The target is a HEPN domain-containing protein from Fusobacterium, pEK499-p136, and the sequence used here may represent just one domain of it. Its binding site is a largely helical surface where aromatic and aliphatic side chains lie among polar and charged ones.

Target sequence: MEYPITKVEQEFFKRTFKLAERYKEFDYDVTFLINCLYGIIIVAQSNFYSSLAFKFGKNIEGVNYKKNGEEVELRNVKLRHLLTIFRNSLAHFGDMREGENYGRDNIKFESTPLNEIGKIKFKNKSGKAEIEFNSSKSLFLFIEELEKLFKDKRIIY

Starting minibinder, 67 residues: MTKKELYKENAEFYAGNLVLLEIQIDEIRKKIKKAKGKKKKELEDDLEETKQIYKNVLSFYKFFASQ

Co-folded model of the target and the binder:
């Protein structure tokens, strides 16, 4: 097996991606899509995630990646780095005791004047890498591409 | 599917995730017992992060289960 993942873990990834597809029907509800991100980052152990050395391989409109303050094409970013951002951010989401000192790992939402879901930003532990989604639809498109990538790499069938 | 049914499906999803997280926490603790130096510190950081994720998922479970 190319990646250290069990058949049970593969099935949980598939369930998570199936849930994301259902959330499309609910106008890309950000709460439900965040649920999917939680599912993606917790299914397997950390040695699986650190093994994902291949690049994301595609740019997505409305999805912007920065490293050290400079924009980097998403297609060129290693998947393990992207998933580390989510794990760091989701672990420290809303922890008021340490939130101010963890600003680098926070999830931030911005509303638009039209009362739509606005930008969603995730930062890694150091605060030097971040990914920003212009809308919840952009987040859904990212999850959709992630599923395609998992299939292309034969992580799931 | 109704939004109420989706909320119930989410509660069940998070319940499953909580079980997975409990297993991961136990496995990390076992690895920490066998580890030394820098590797042990990395595992301790991973354990703390996993515990924080558990707290967040538990919060979401409670929210969706109460709907």
């Amino acid at each position: 097996m190319e990646y250290p993942i069990t058949k049970v873990e593969q099935e949980f990834f598939k369930r998570t991606f199936k849930l994301a597809e259902r959330y499309k029907e609910f106008d890309y509800d950000v709460t439900f899509l965040i649920n999917c991100l939680y599912g993606i980052i917790i299914v397997a152990q950390s040695n699986f995630y650190s093994s994902l050395a291949f690049k994301f391989g595609k740019n997505i409109e409305g999805v912007n990646y920065k490293k050290n303050g400079e924009e980097v094409e998403l297609r060129n970013v290693k998947l393990r780095h992207l998933l580390t951002i989510f794990r760091n951010s989701l672990a420290h989401f809303g922890d008021m005791r340490e939130g101010e000192n963890y600003g680098r790992d926070n999830i931030k939402f911005e509303s638009t004047p039209l009362n739509e879901i606005g930008k969603i930003k995730f930062k890694n532990k150091s605060g030097k890498a971040e990914i920003e989604f212009n809308s919840s639809k952009s987040l859904f498109l990212f999850i959709e591409e992630l599923e395609k990538l998992f299939k292309d790499k034969r992580i799931i069938y | 599917m109704t939004k109420k049914e989706l909320y119930k499906e989410n509660a069940e999803f998070y319940a499953g995730n909580l079980v997975l997280l409990e297993i991961q926490i136990d496995e990390i603790r076992k690895k920490i017992k066998k580890a030394k130096g820098k590797k042990k510190k990395e595992l301790e950081d991973d354990l703390e992060e996993t515990k924080q994720i558990y707290k967040n998922v538990l919060s979401f479970y409670k929210f969706f289960a109460s709907q």

The binder lays two helices across the site. Helix 1 runs from target F26 and F32 past N35 to I42, and helix 2 returns from target R87 and A91 across Y38. All structures and changes in binding described here come from computation, not measurement. Each round modifies the running best, initially the starting design, and its substitutions are kept only if they improve on it.

## Round 1: L20D and N56Y

Binder L20, in helix 1, rests against target F12 and V43. Binder N56, in helix 2, hydrogen-bonds to target Y38 and the backbone of L90 and A91. Against the running best, L20D with N56Y is predicted to make a far poorer binder. No reliable bound arrangement emerges. Plausibly, aspartate suits the nonpolar patch badly and tyrosine cannot reproduce the amide's hydrogen bonds.

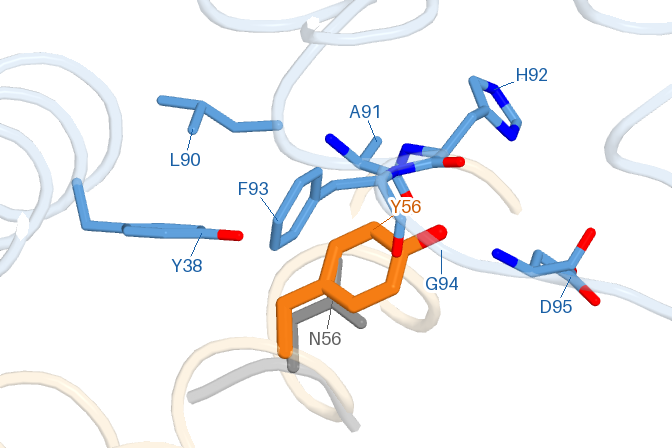
N56Y laid onto the earlier design's pose near target Y38, L90 and A91, with the old side chain gray, the new one orange and target residues blue. Here and below, any dashes link polar atoms that lie close in one sampled model; the text goes by what most predictions agree on, which may be fewer bonds.

## Round 2: Y7F and F60Y

Y7F removes a hydroxyl from a helix 1 ring touching target F32, while F60Y adds one to a helix 2 ring touching target Y38 and F93. Together they are predicted to hurt binding. The variant's placement is uncertain, but burying a hydroxyl without a partner at position 60 could be costly.

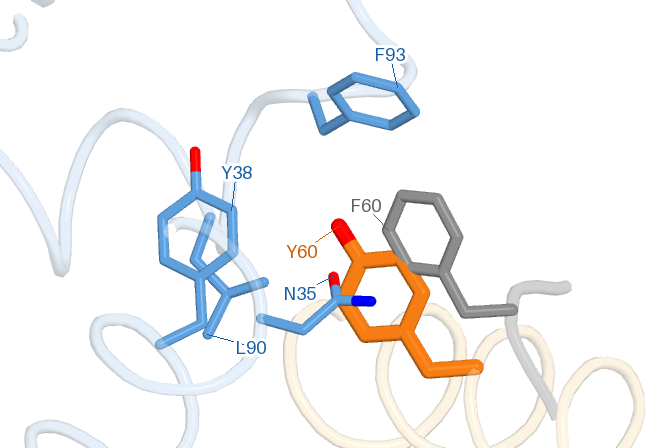
F60Y beside target N35, Y38, L90 and F93.

## Round 3: M1Y and D45Y

Tyrosine replaces both the binder's terminal M1, which lies against target F26, and its D45, in helix 2, which has no lasting partner. The pair amounts to a predicted loss for binding. There are no dependable new contacts to explain it.

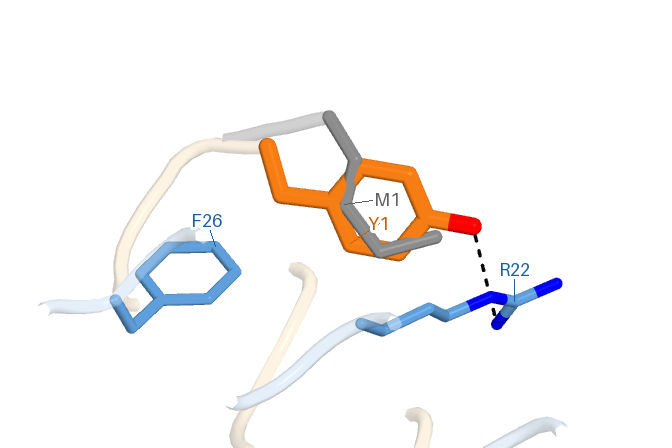
M1Y near target R22 and F26.

## Round 4: L21I and N56Y

L21I moves the branch point of a helix 1 side chain touching target I42, and N56Y again replaces the amide bonded to target Y38, L90 and A91. The computed result is a much weaker binder than the running best, with no clear bound position. N56Y is the natural suspect, being shared with round 1, although neither round tests it alone.

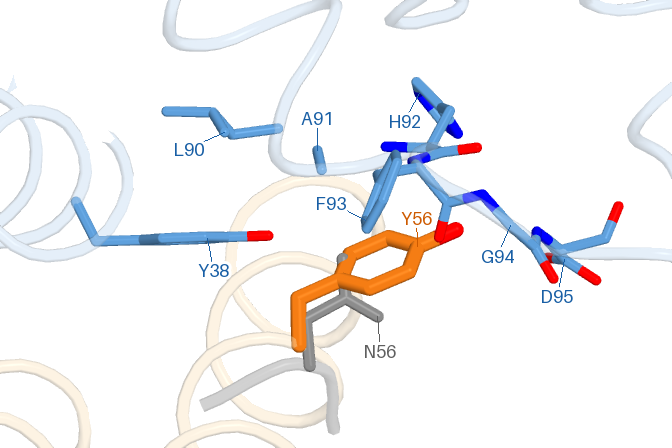
N56Y overlaid on the earlier design's pose, with target Y38, L90, A91 and F93.

## Round 5: V57E

Binder V57, in helix 2, sits against the ring of target Y38. Changing it to glutamate is expected to harm binding. The new side chain cannot be placed reliably, but a carboxylate would probably have to shed water to occupy a spot suited to a small hydrocarbon.

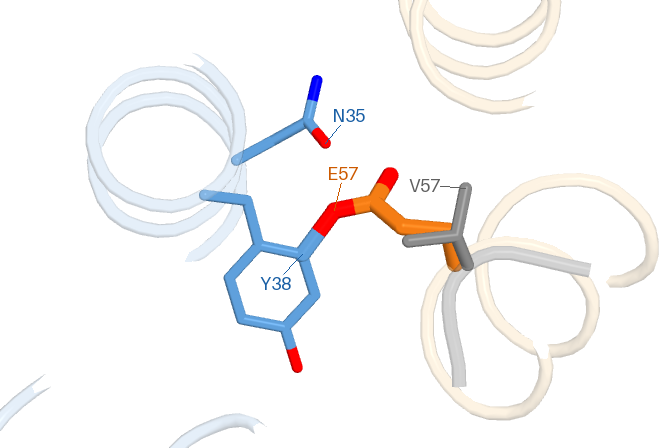
V57E beside target N35 and Y38.

## Round 6: L6Y and I53W

Two aliphatic binder residues become aromatic: L6, in helix 1, which nestles among target Y23, F26 and F32, and I53, in helix 2, which meets target Y38, R87 and A91. This is a large loss for modelled binding. The geometry of the complex is unresolved, though either ring may be too bulky for the space it inherits.

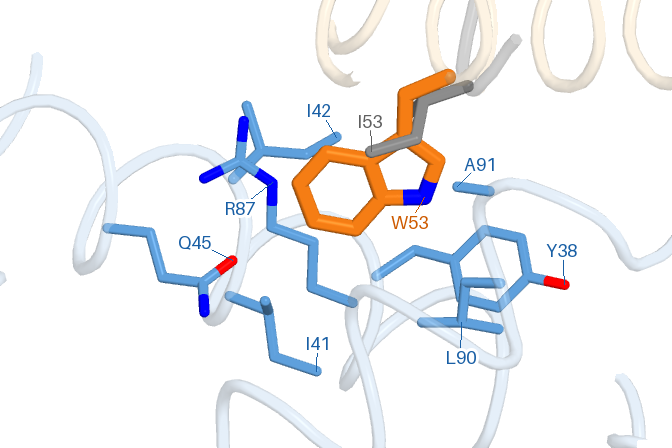
I53W among target Y38, I42, R87 and A91.

## Round 7: T50Y and F64H

On helix 2, binder T50 hydrogen-bonds to target R87, and binder F64 covers target T31, F32 and N35. Relative to the running best, T50Y with F64H is predicted to give a poorer binder. No trustworthy pose results. Losing threonine's short reach to the arginine, or putting a more polar ring at position 64, could each contribute.

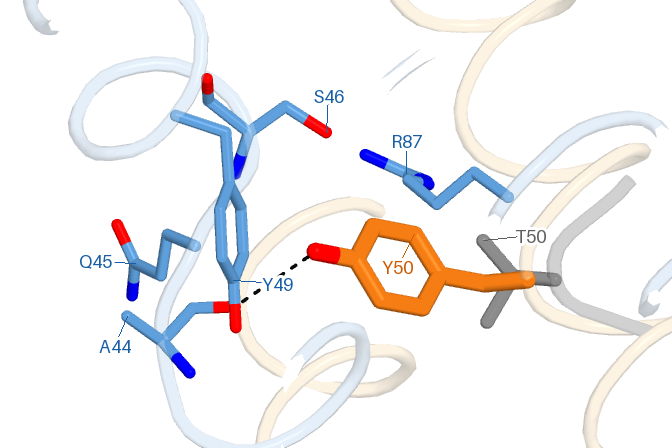
T50Y near target Q45, S46 and R87.

## Round 8: L6D

Binder L6 now changes alone, offering aspartate to target Y23, F26 and F32. The substitution is predicted to damage binding severely, and the binder finds no well-defined position. A short, charged group is probably a poor replacement for leucine's hydrocarbon surface among three aromatic rings.

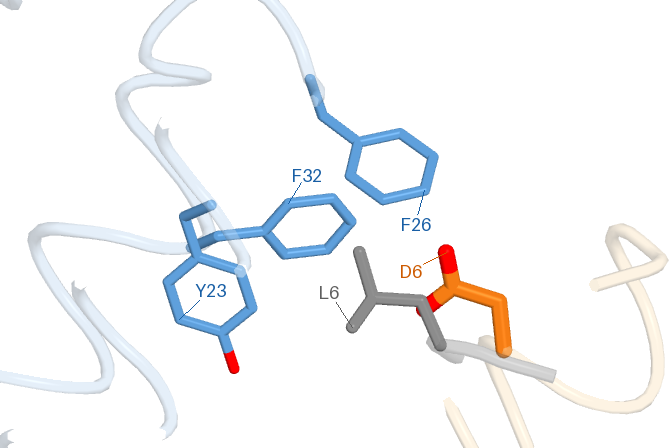
L6D laid onto the earlier design's pose, with target Y23, F26 and F32.

## Round 9: Q52I and F60Y

Q52I alters a helix 2 residue touching target A91, while F60Y again adds a hydroxyl near target Y38 and F93. The calculation counts the pair as a loss for binding and leaves its contacts uncertain. The parallel with round 2 points toward F60Y without isolating it.

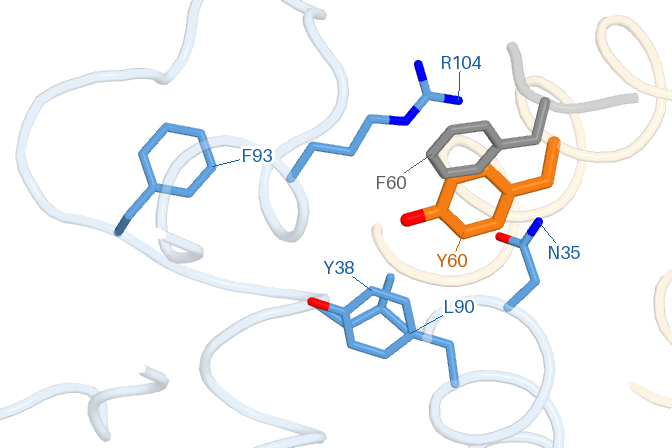
F60Y with target Y38, L90, F93 and R104.

## Round 10: N17L and F63Y

Binder N17, in helix 1, holds a polar amide against target I42, and binder F63, in helix 2, has no consistent contact. N17L with F63Y is predicted to make a better binder than the running best, and both are carried forward.

Binder L17 reaches target F12 and G39 as well as I42, while Y63 of the binder remains unengaged. Elsewhere, binder L6, Y7 and F13 lose touch with target Y23, F32 and G39, respectively. Matching a nonpolar patch with leucine is the likelier explanation, though the two substitutions are not separated.

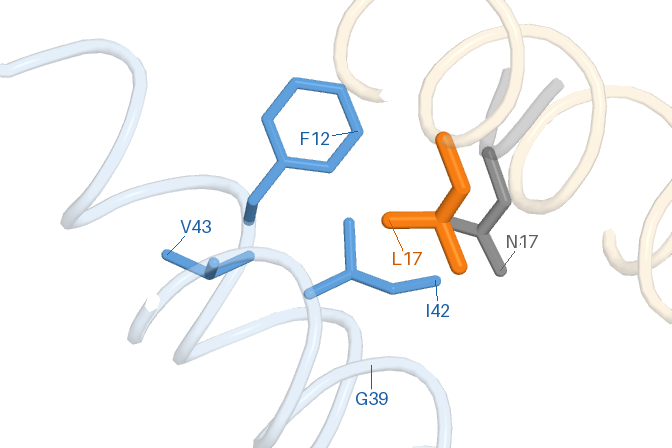
N17L among target F12, G39, I42 and V43.

## Round 11: T50E and N56M

In the new running best, binder T50 hydrogen-bonds to target R87, and binder N56 to the backbone of target L90. Introducing T50E and N56M is expected to hurt binding greatly. No convincing complex is obtained. Glutamate could in principle pair with the arginine but may be too long, and methionine, like tyrosine, lacks the amide that seems to suit position 56.

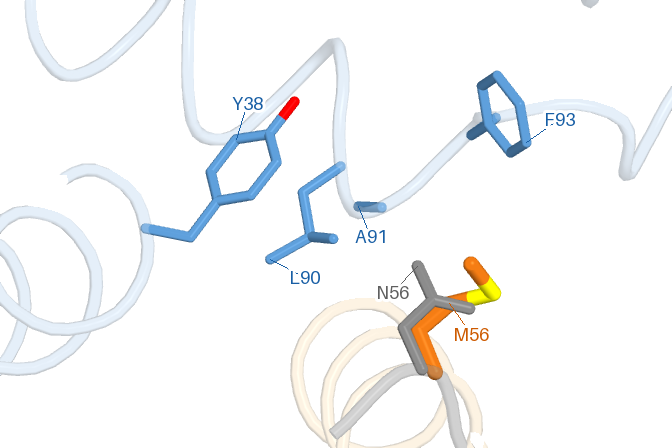
N56M beside target Y38, L90, A91 and F93.

## Round 12: E9A

Binder E9, in helix 1, forms a salt bridge with target R22. Trimming it to alanine is a predicted loss for binding. A9 makes no lasting contact, and among several shifts elsewhere, binder I53 and V57 part from target Y38. The missing charge pair is the simplest explanation.

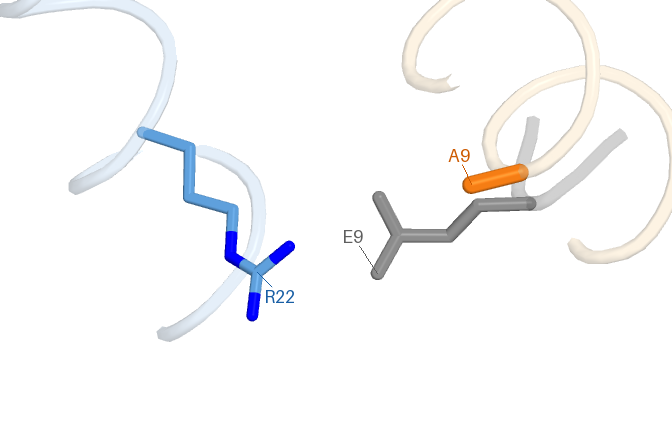
E9A near target R22.

## Round 13: E49W and F60T

Binder E49, in helix 2, pairs with target R87, hydrogen-bonds to N88 and touches A91. Binder F60 leans on target Y38 and F93. Compared with the running best, E49W with F60T yields a far poorer binder in the calculation. Its pose is undetermined, but giving up a salt bridge and an aromatic contact together could well unseat helix 2.

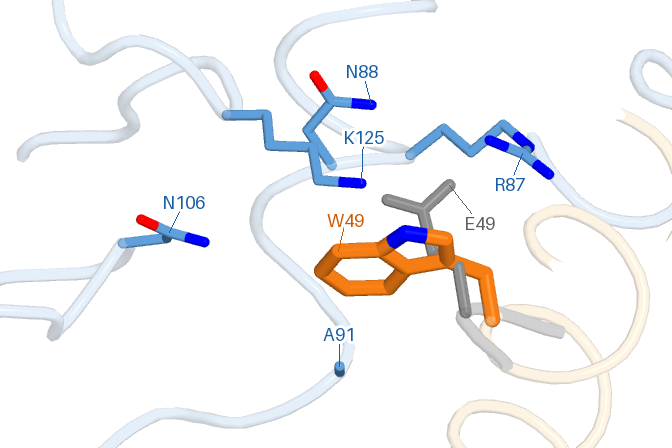
E49W beside target R87, N88 and A91.

## Round 14: L17S

Binder L17 spans target F12, G39 and I42. Exchanging it for serine is predicted to weaken binding. S17 keeps only target I42, which binder L20 no longer reaches, although the start of helix 1 gains contacts with target aromatics. This single substitution supports the idea that position 17 needs a sizeable nonpolar group.

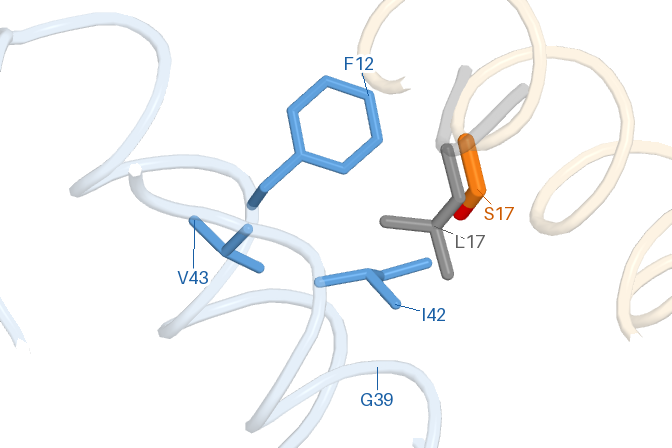
L17S among target F12, G39, I42 and V43.

## Round 15: Y14Q and D45S

Binder Y14, in helix 1, lies against target N35 and hydrogen-bonds to it, whereas binder D45 has no regular partner. Y14Q with D45S makes essentially no difference to predicted binding, and neither is kept. Q14 only grazes target N35, while S45 hydrogen-bonds to target K125. Either the tyrosine ring is dispensable or the two changes offset each other.

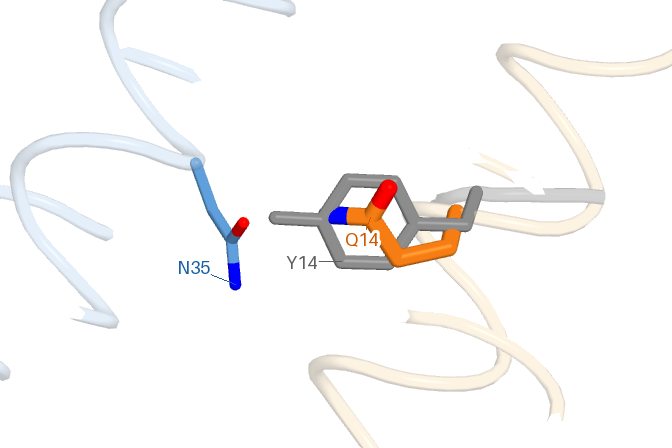
Y14Q beside target N35.

## Round 16: M1Q and F13E

Binder M1 now touches target R22, and binder F13, in helix 1, rests on target T16 and L19. M1Q with F13E is predicted to produce a stronger binder than the running best, so both are retained.

E13 preserves the ring's two contacts and adds a hydrogen bond to target T16. Q1 has no stable partner here, but binder K3 gains target F26 and F32, and binder L6 regains target Y23. Glutamate may fit because its methylenes can pack while its tip accepts a hydrogen bond, though a contribution from M1Q cannot be excluded.

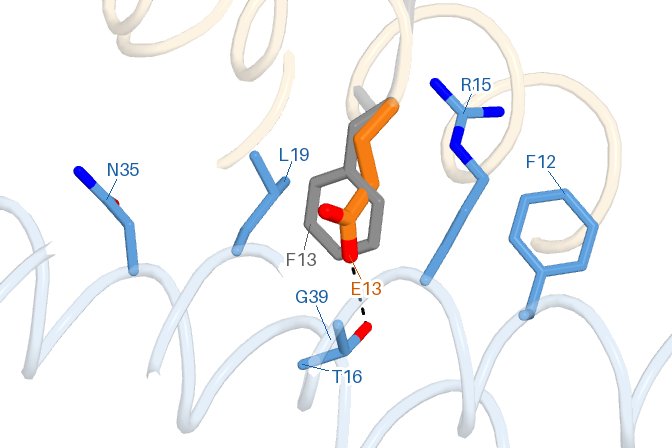
F13E with target F12, R15, T16 and L19.

## Round 17: Y14S

Binder Y14 presses on target N35 and hydrogen-bonds to both its side chain and its backbone. Replacing it with serine is predicted to help binding, and this variant becomes the running best.

S14 still hydrogen-bonds to target N35, and binder N10 now does so through both side chain and backbone. Binder F60 also reaches target T31. The small hydroxyl-bearing residue seems to keep a useful polar contact while letting its neighbours settle around the asparagine.

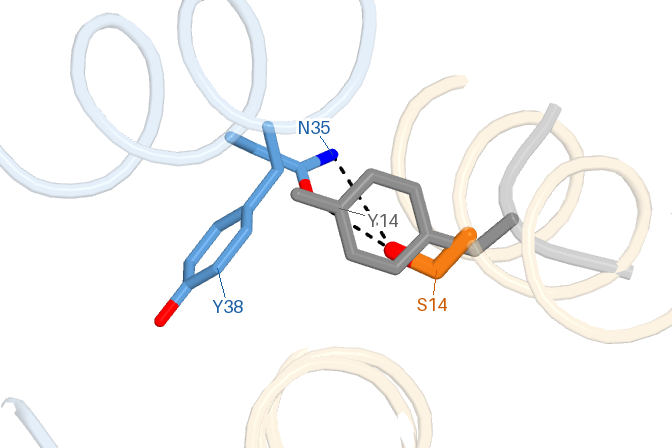
Y14S beside target N35 and Y38.

## Round 18: Y7E and F60R

Charged residues replace two binder rings: Y7, which touches target F32, and F60, now surrounded by target T31, I34, N35, Y38 and F93. The outcome is a heavy loss for computed binding, with no credible bound arrangement. Both changes probably sacrifice nonpolar packing, and arginine would find no acidic partner among those neighbours.

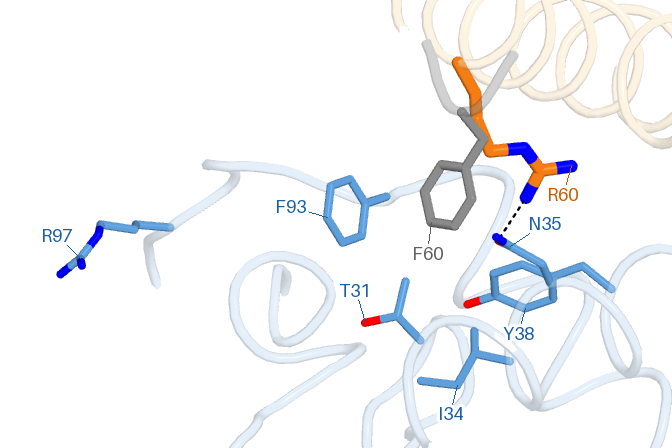
F60R among target T31, I34, N35, Y38 and F93.

## Round 19: E9W

Binder E9 lies along target L19 and pairs with R22. Against the running best, E9W is predicted to be probably a poorer binder, and it is not kept. Tryptophan touches both target residues but forms no salt bridge. Binder Q1 also loses a hydrogen bond to target R22, and binder L20 its contact with target V43. As with alanine, the absent charge may be what matters.

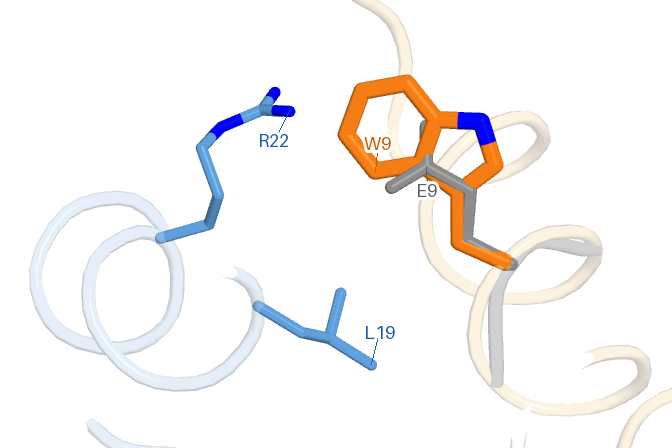
E9W beside target L19 and R22.

## The resulting design

The best design overall is that of round 17. It carries M1Q, F13E, Y14S, N17L and F63Y, and is predicted to bind far better than the start, with a confidently modelled interface.

Final sequence: QTKKELYKENAEESAGLLVLLEIQIDEIRKKIKKAKGKKKKELEDDLEETKQIYKNVLSFYKYFASQ

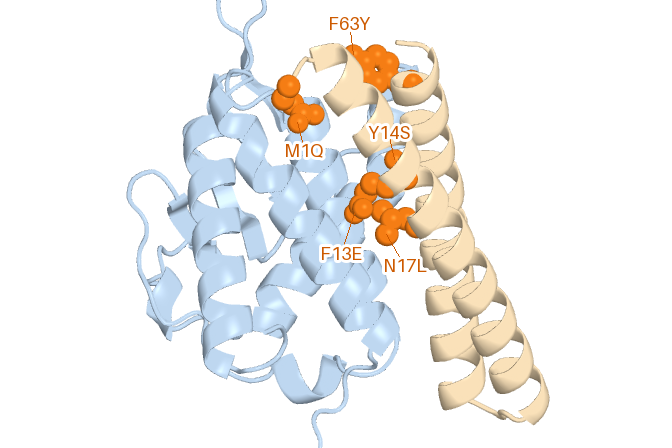
The whole final complex, with the target pale blue, the binder pale orange and side chains that differ from the start as orange spheres.

## What this target wants from a binder

The predictions favor nonpolar side chains of moderate size on the target's hydrophobic patches. Leucine suits binder position 6, among target Y23, F26 and F32, and position 17, where it joins binder L20 and L21 over target F12, I42 and V43. Around target Y38, the favored design keeps binder I53, V57 and F60.

Polar positions do best when matched to a partner. Binder E9 pairs with target R22, and in the final model binder E13 pairs with target R15 while hydrogen-bonding to T16. Binder D46, E49 and T50 engage target R87. Small hydrogen-bonding residues, binder N10 and S14, serve target N35, and binder N56 links target Y38 to the backbone of L90 and A91.

Single substitutions argue against acidic residues at binder positions 6 and 57, serine at 17, and removing the charge at 9, and they favor serine over tyrosine at 14. With less certainty, because the substitutions come in pairs, the predictions also discourage replacing binder N56, enlarging I53, or giving position 60 a hydroxyl or a charge.